# Design review of a minibinder for an Acinetobacter carrier domain-containing protein

The target was a carrier domain-containing protein from Acinetobacter.

Target sequence: MTKKDIEAALISTLQEIQLVSGLECPPLTKNTTPLADLPQFDSKVWPIAVCLIGEKLGIDLPNDVNIFKKEDSCDSLDISEIVNKVLSLVENTIEIEIKKVYLQ

Starting binder sequence: MSLEELVRKVREAIERIKRSDSARARRTLFILMMLAYAEKNDLPVDEMDKKYPRLPRRFGRRIMSAPPEELARIFEELMSA

A model of the two together, with the target as the first chain:
Amino acid sequence: MTKKDIEAALISTLQEIQLVSGLECPPLTKNTTPLADLPQFDSKVWPIAVCLIGEKLGIDLPNDVNIFKKEDSCDSLDISEIVNKVLSLVENTIEIEIKKVYLQ
Amino acid sequence: MSLEELVRKVREAIERIKRSDSARARRTLFILMMLAYAEKNDLPVDEMDKKYPRLPRRFGRRIMSAPPEELARIFEELMSA
């Protein structure tokens, strides 16, 4: 799983949510901060995005982790930072699944 | 978007899936259903986890995999939660 795969899943998910919601989606770049820059992309919406990103990547992302902000602050993350955070979560998830299968 | 409009869009999305099923159509349906749930309860989706833990993931998996004829029942279940 590459950063490009994660970035594509993230960008397409954000675009789909804005389209379905009837909201404009500005051009998305690595410096876009979804919680700050996307119309009405807030606490009603980010958990939906996490689920859809996971579906596109074929994995279960934790649904209690807000990938769109820093863990110990209110600061919003940009696309490149979100991609890195998702990659870290994916790597941890894969390691846990390998251990479960391997140790059985 | 009002709750009434969201419910109508959910029903339309289900009928589209019955005619032509796709992953994109399923994702559209999931988004609409969760927005309808959030609108009905007037609370952020992440705060509803206290009442119905893991709601978006649980229903998302069901919506993505259920036979098309079960989607209306799944929506009624969600809206009753």

All structures and effects on binding were computed with a model, and none was measured.

## Helix 2 and the loop that follows it

The first variant, Arg27Thr, ranked lower than the starting design, which remained the parent sequence. From binder helix 2, arginine had formed salt bridges with target Glu16 and Glu55 and rested against Leu52 and the like-charged Lys56. Threonine reached only Leu52. Losing the charge pairs probably outweighed the new contacts made by binder Tyr52, Pro53 and Pro56.

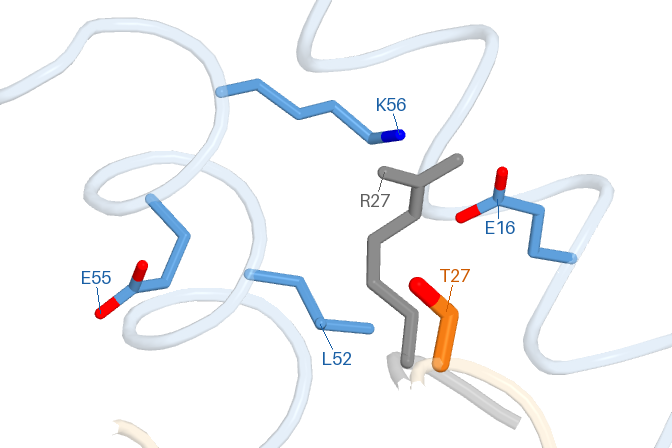
Arg27Thr, with the old side chain in gray, the new one in orange, and target Glu16, Leu52, Glu55 and Lys56 in blue. These views use one predicted model apiece and draw its polar contacts as dashes; the discussion ignores those that don't recur across predictions.

Leu43Asp, in the loop after helix 2, was predicted to bind better and became part of the parent sequence. Leucine had only grazed target Lys44, and aspartate found no lasting partner, so direct contacts did not explain the gain. A charged side chain may suit this loop better than a hydrophobic one.

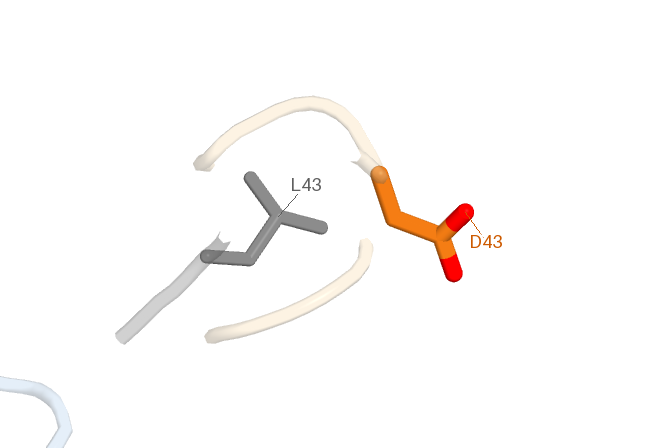
Leu43Asp, with the old binder laid onto the new pose and no target residue near enough to draw.

The combination of Arg27Ser and Leu32Gly was expected to reduce affinity and was dropped. Serine hydrogen-bonded to target Glu16 in place of the salt bridge and still met Leu52, while glycine kept little of leucine's contact with target Val20. Binder Arg61 gained a salt bridge with target Glu55. Either mutation could have caused the decline, and glycine also tends to destabilize helices.

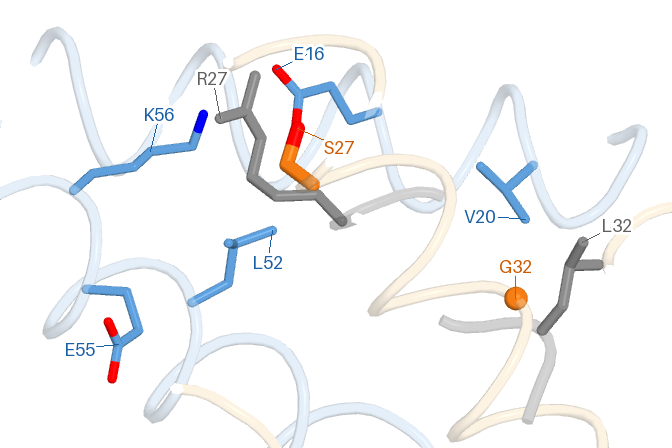
Arg27Ser and Leu32Gly beside target Glu16, Val20, Leu52, Glu55 and Lys56.

Thr28Met, also in helix 2, ranked lower than the parent sequence. Both side chains lay against target Val20, so the longer methionine brought no new partner. The contacts gave no clear reason for the loss, although extra bulk may fit poorly beside this target helix.

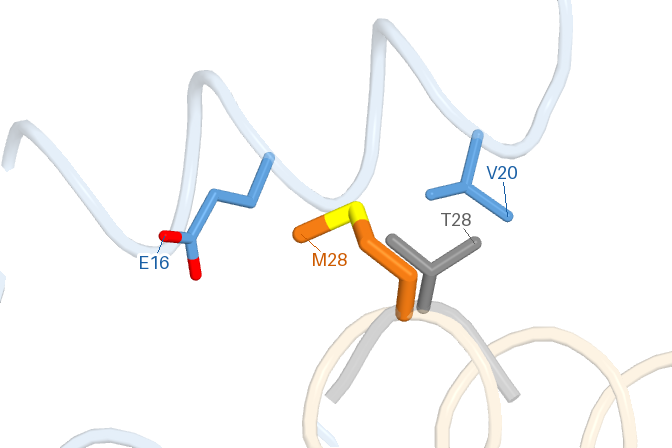
Thr28Met with target Glu16 and Val20.

## Helix 3 and the loop leading into it

Arg57Lys left predicted binding about the same and was not kept. In helix 3, arginine had touched target Asp60 and Asn63. Lysine retained the Asn63 contact, formed a salt bridge with Asp60 and donated a hydrogen bond to the backbone of target Leu61. These added polar interactions did not translate into a higher rank.

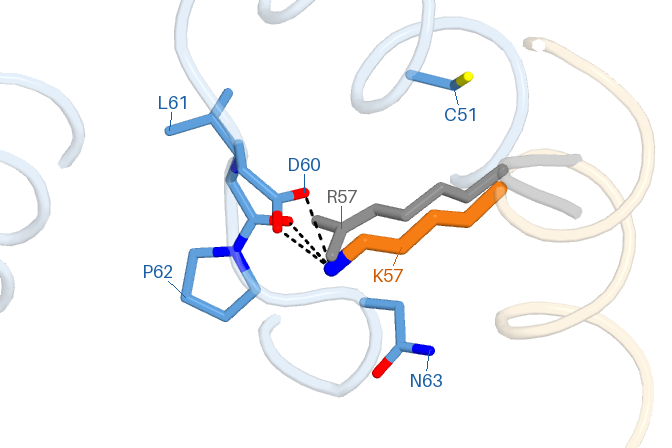
Arg57Lys among target Cys51, Asp60, Leu61, Pro62 and Asn63.

The Tyr52Arg variant was expected to be a weaker binder. Tyrosine had hydrogen-bonded to the backbone of target Lys44 and leaned on Lys44 and Pro47, whereas arginine held no stable contact. Other interactions shifted, including a new salt bridge from binder Glu39 to target Lys44, but apparently did not make up for the ring and its hydroxyl group. Tyrosine stayed.

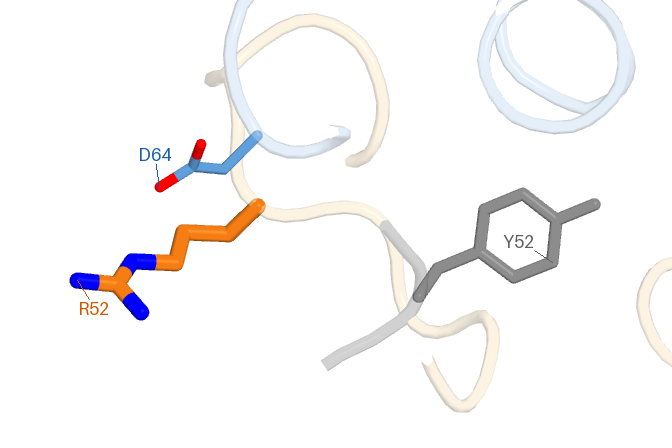
Tyr52Arg near target Asp64, with the old binder superimposed on the new pose.

Val45Ser, in the loop, ranked higher and was carried forward. Valine had contacted target Ser43, Lys44 and Pro47 in the starting design, but had no persistent contact once Leu43Asp was present. Serine had none either, and binder Arg57 lost its contact with target Asp60. The interface offered no explanation, though a small polar residue may be more comfortable in a loop left facing solvent.

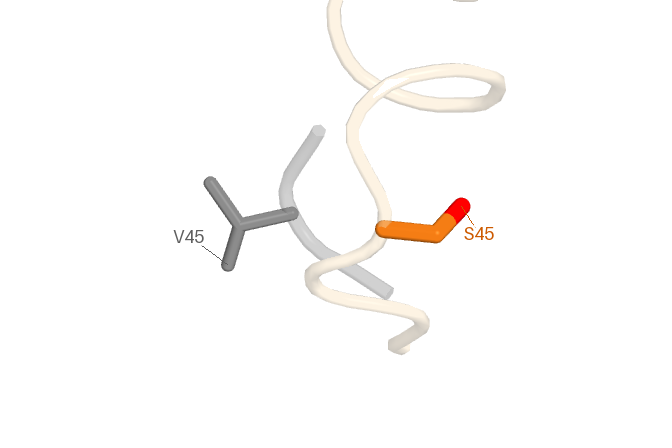
Val45Ser, with no target residue within drawing distance.

With Tyr52Asn, the design was predicted to bind worse than the new parent sequence. Asparagine reproduced neither the hydrogen bond to the target Lys44 backbone nor the packing against Lys44 and Pro47. Neighboring binder Pro53 also came away from target Trp46 and Pro47, although binder Met48 and Asp49 picked up contacts. Together with the arginine result, this suggested that hydrogen-bonding ability could not replace tyrosine's shape.

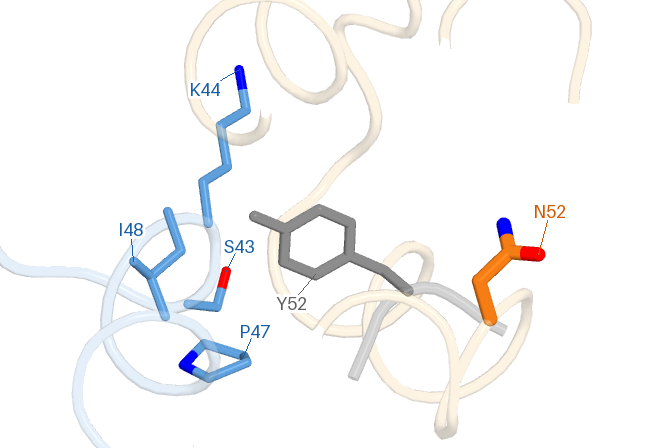
Tyr52Asn opposite target Ser43, Lys44, Pro47 and Ile48.

Lys50Leu ranked about level with the parent sequence, which was retained. Neither residue engaged the target consistently from this helix 3 position. Elsewhere, binder Arg57 gained a salt bridge with target Asp60 and binder Pro56 lost contact with target Cys51, with no evident net effect.

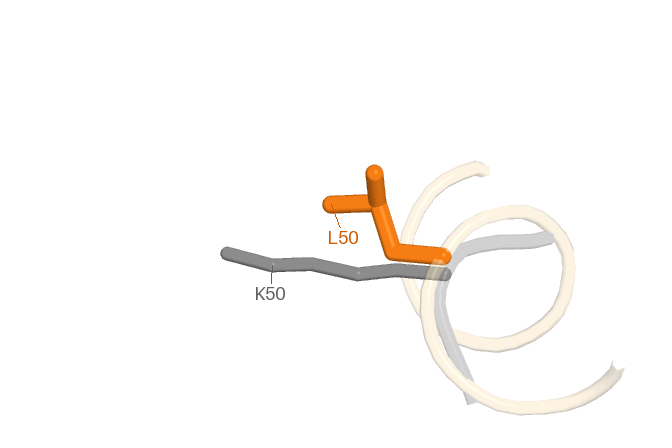
Lys50Leu, with no target residue close enough to appear.

Thr28Ala and Pro56Ala together were expected to enhance affinity, and both entered the parent sequence. Ala28 only brushed target Val20. Proline had sat against target Pro47, Ile48 and Cys51, whereas Ala56 made just glancing contact with Pro47 and Cys51. Meanwhile, binder Pro53 gained a contact with target Asn63. Smaller side chains may have let the helices settle differently, and alanine generally favors helix formation, but neither mutation was tested alone and neither could take the credit.

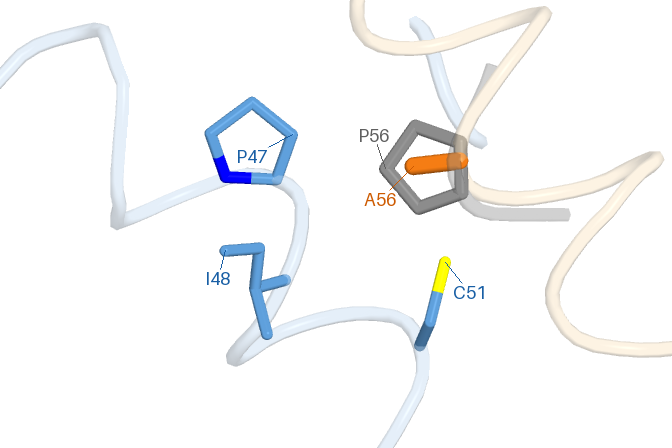
Pro56Ala with target Pro47, Ile48 and Cys51.

Ala56Gly made little difference to predicted affinity, so alanine remained. Glycine kept only a faint contact with target Cys51, giving up the one with Pro47, and binder Pro53 lost touch with target Trp46. The alanine methyl group therefore seemed to contribute little directly.

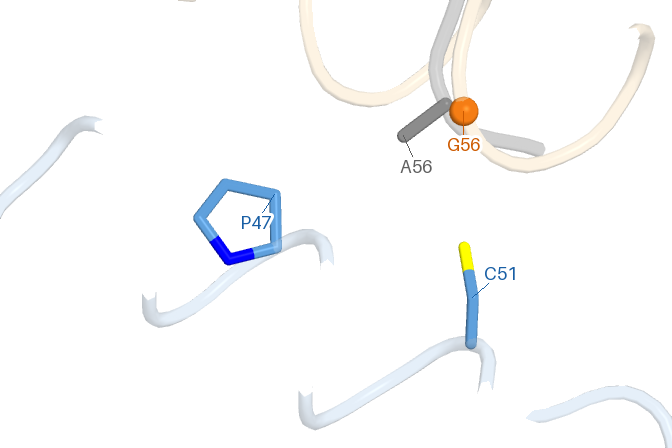
Ala56Gly next to target Pro47 and Cys51.

## The surfaces facing target Ile48 and Asn63

Leu35Val, in helix 2, was predicted to bind far worse. Leucine had nestled against target Ile48, which the shorter valine scarcely reached, and binder Pro53 lost its contact with target Asn63. The large drop suggested that reaching this hydrophobic residue mattered. Valine's branching close to the backbone is also less favorable in a helix.

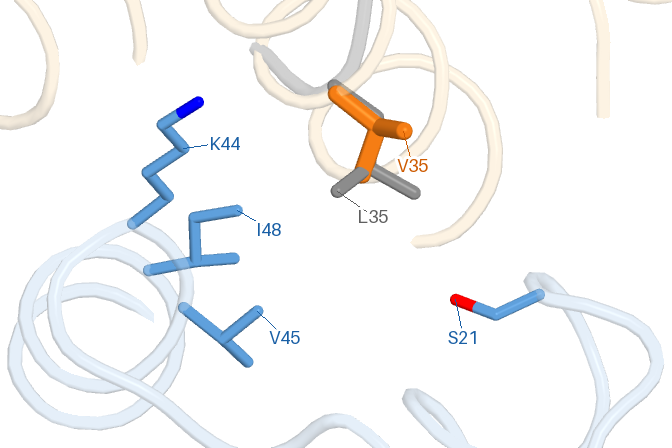
Leu35Val amid target Ser21, Lys44, Val45 and Ile48.

Arg57Lys, tried on the updated parent sequence, again ranked about the same and was not adopted. This time arginine and lysine had matching interactions, a salt bridge with target Asp60 and contact with Asn63. Either positive side chain appeared to suit this target loop.

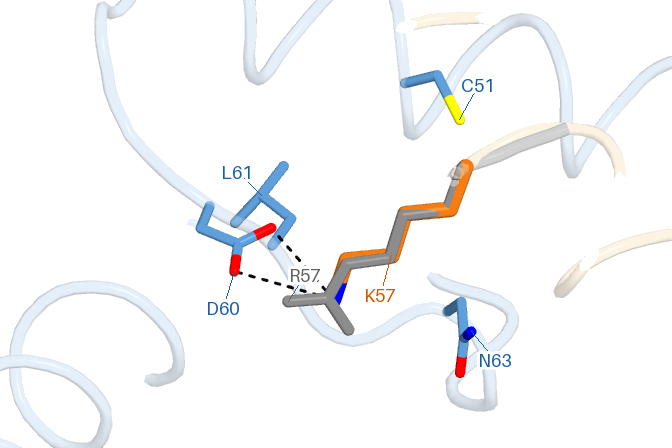
Arg57Lys facing target Cys51, Asp60, Leu61 and Asn63.

Pro53Trp, in helix 3, was expected to reduce affinity. Tryptophan kept proline's contacts with target Trp46, Pro47 and Asn63 and extended to Val65, while binder Asp43 and Asp49 gained polar interactions with target Lys44. However, binder Leu35 moved from target Ile48 to Ser21. The large ring may have shifted the binder at a cost greater than the added contacts were worth.

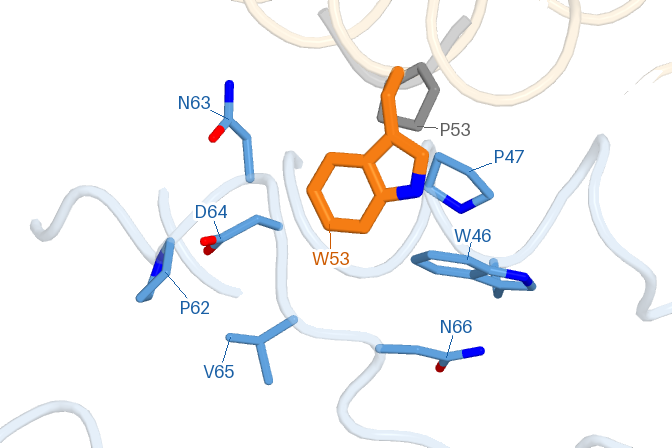
Pro53Trp with target residues including Trp46, Pro47, Asn63 and Val65.

## Positions across helices 2, 3 and 4

The Arg27Leu variant ranked far lower than the parent sequence. Arginine had paired with target Glu16 and Glu55 while lying along Leu52 and Lys56. The leucine variant could not be placed reliably on the target, so its contacts were unknown. The result was consistent with the threonine and serine variants, which also removed a long, positive side chain from this site.

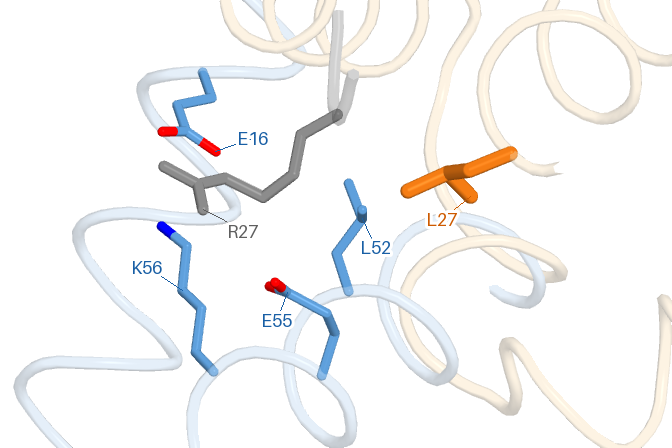
Arg27Leu laid onto the earlier design's pose, with target Glu16, Leu52, Glu55 and Lys56.

Predicted binding was essentially unchanged by Pro68Ala, and the mutation was left out. Neither proline nor alanine made sustained contact with the target from this helix 4 position, which probably accounted for the tolerance.

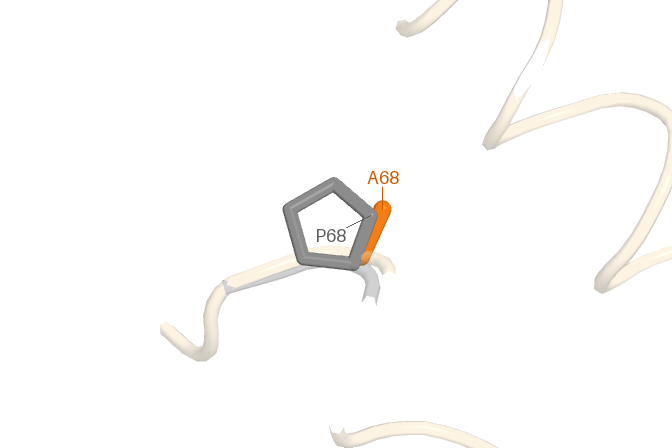
Pro68Ala, with no target residue near enough to be shown.

Met48Ile combined with Pro53Ala, both in helix 3, was expected to give a weaker binder. Position 48 had no regular target partner before or after. Ala53 still met target Pro47 and Asn63 but lost Trp46. That loss was an uncertain explanation, since it had been tolerated in the Ala56Gly variant, and an effect of isoleucine on the helix could not be excluded.

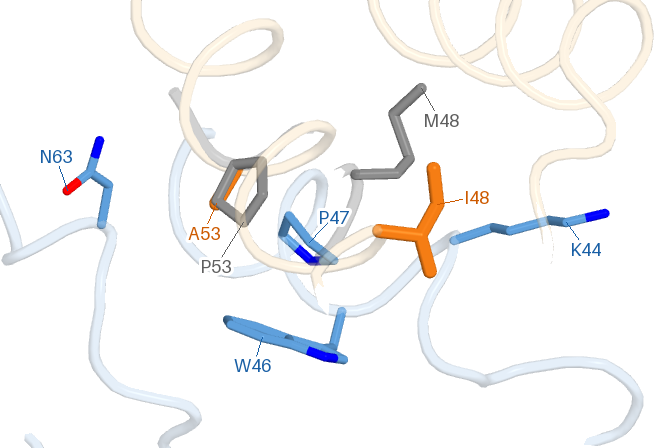
Pro53Ala and Met48Ile with target Lys44, Trp46, Pro47 and Asn63.

Leu35Met was predicted to bind worse, leaving the parent sequence unchanged. Methionine lay against target Ser21 instead of Ile48. Like valine, it preserved hydrophobic character without preserving the Ile48 packing, which suggested that leucine's particular shape mattered here.

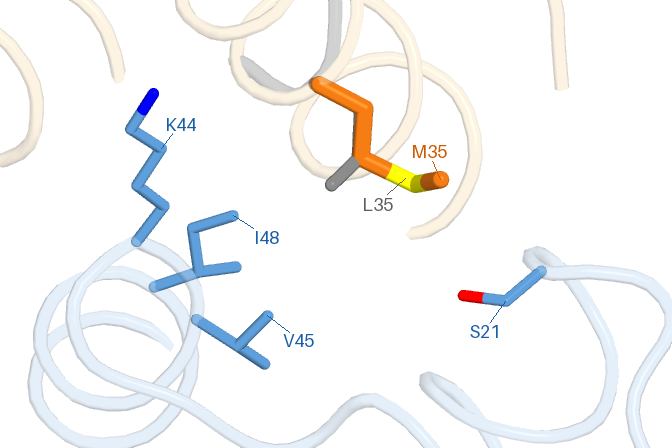
Leu35Met surrounded by target Ser21, Lys44, Val45 and Ile48.

## The whole interface

The best design carried Thr28Ala, Leu43Asp, Val45Ser and Pro56Ala. It ranked far higher than the starting design, and its interface was predicted with confidence.

Final binder sequence: MSLEELVRKVREAIERIKRSDSARARRALFILMMLAYAEKNDDPSDEMDKKYPRLARRFGRRIMSAPPEELARIFEELMSA

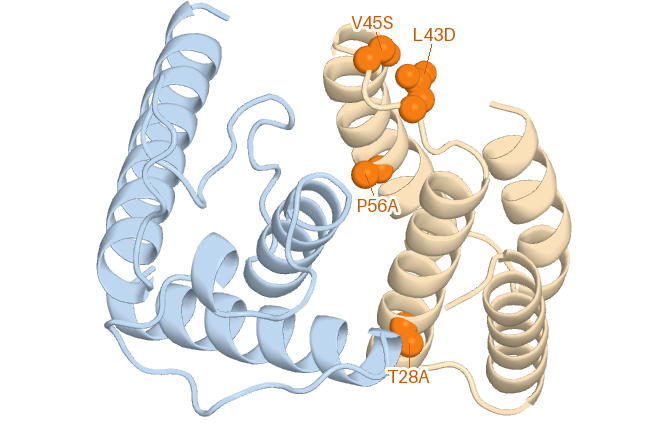
The final complex, with the target in pale blue, the binder in pale orange and the side chains that differ from the start as orange spheres.

On binder helix 2, the predictions favored arginine at position 27, pairing with target Glu16 and Glu55, and leucine at 35, against target Ile48. Between them, binder Phe30, Ile31, Leu32 and Met34 covered a hydrophobic surface formed by target Ile17, Val20, Ile48, Cys51 and Leu52, although none was mutated alone.

On helix 3, they favored tyrosine at 52 for target Lys44 and Pro47, and proline at 53 for target Trp46, Pro47 and Asn63. Either arginine or lysine served at 57 opposite target Asp60, which also paired with binder Arg61. Polar residues were preferred at binder loop positions 43 and 45, as were alanines at 28 and 56 when introduced together.

The predictions argued most strongly against leucine at binder position 27 and valine at 35. They also disfavored threonine at 27, methionine at 28 or 35, replacing Tyr52 with arginine or asparagine, and tryptophan at 53. Overall, they favored preserving the charge pairs and closely fitted hydrophobic side chains while adjusting the residues around them, and extra contacts alone were a poor guide to rank.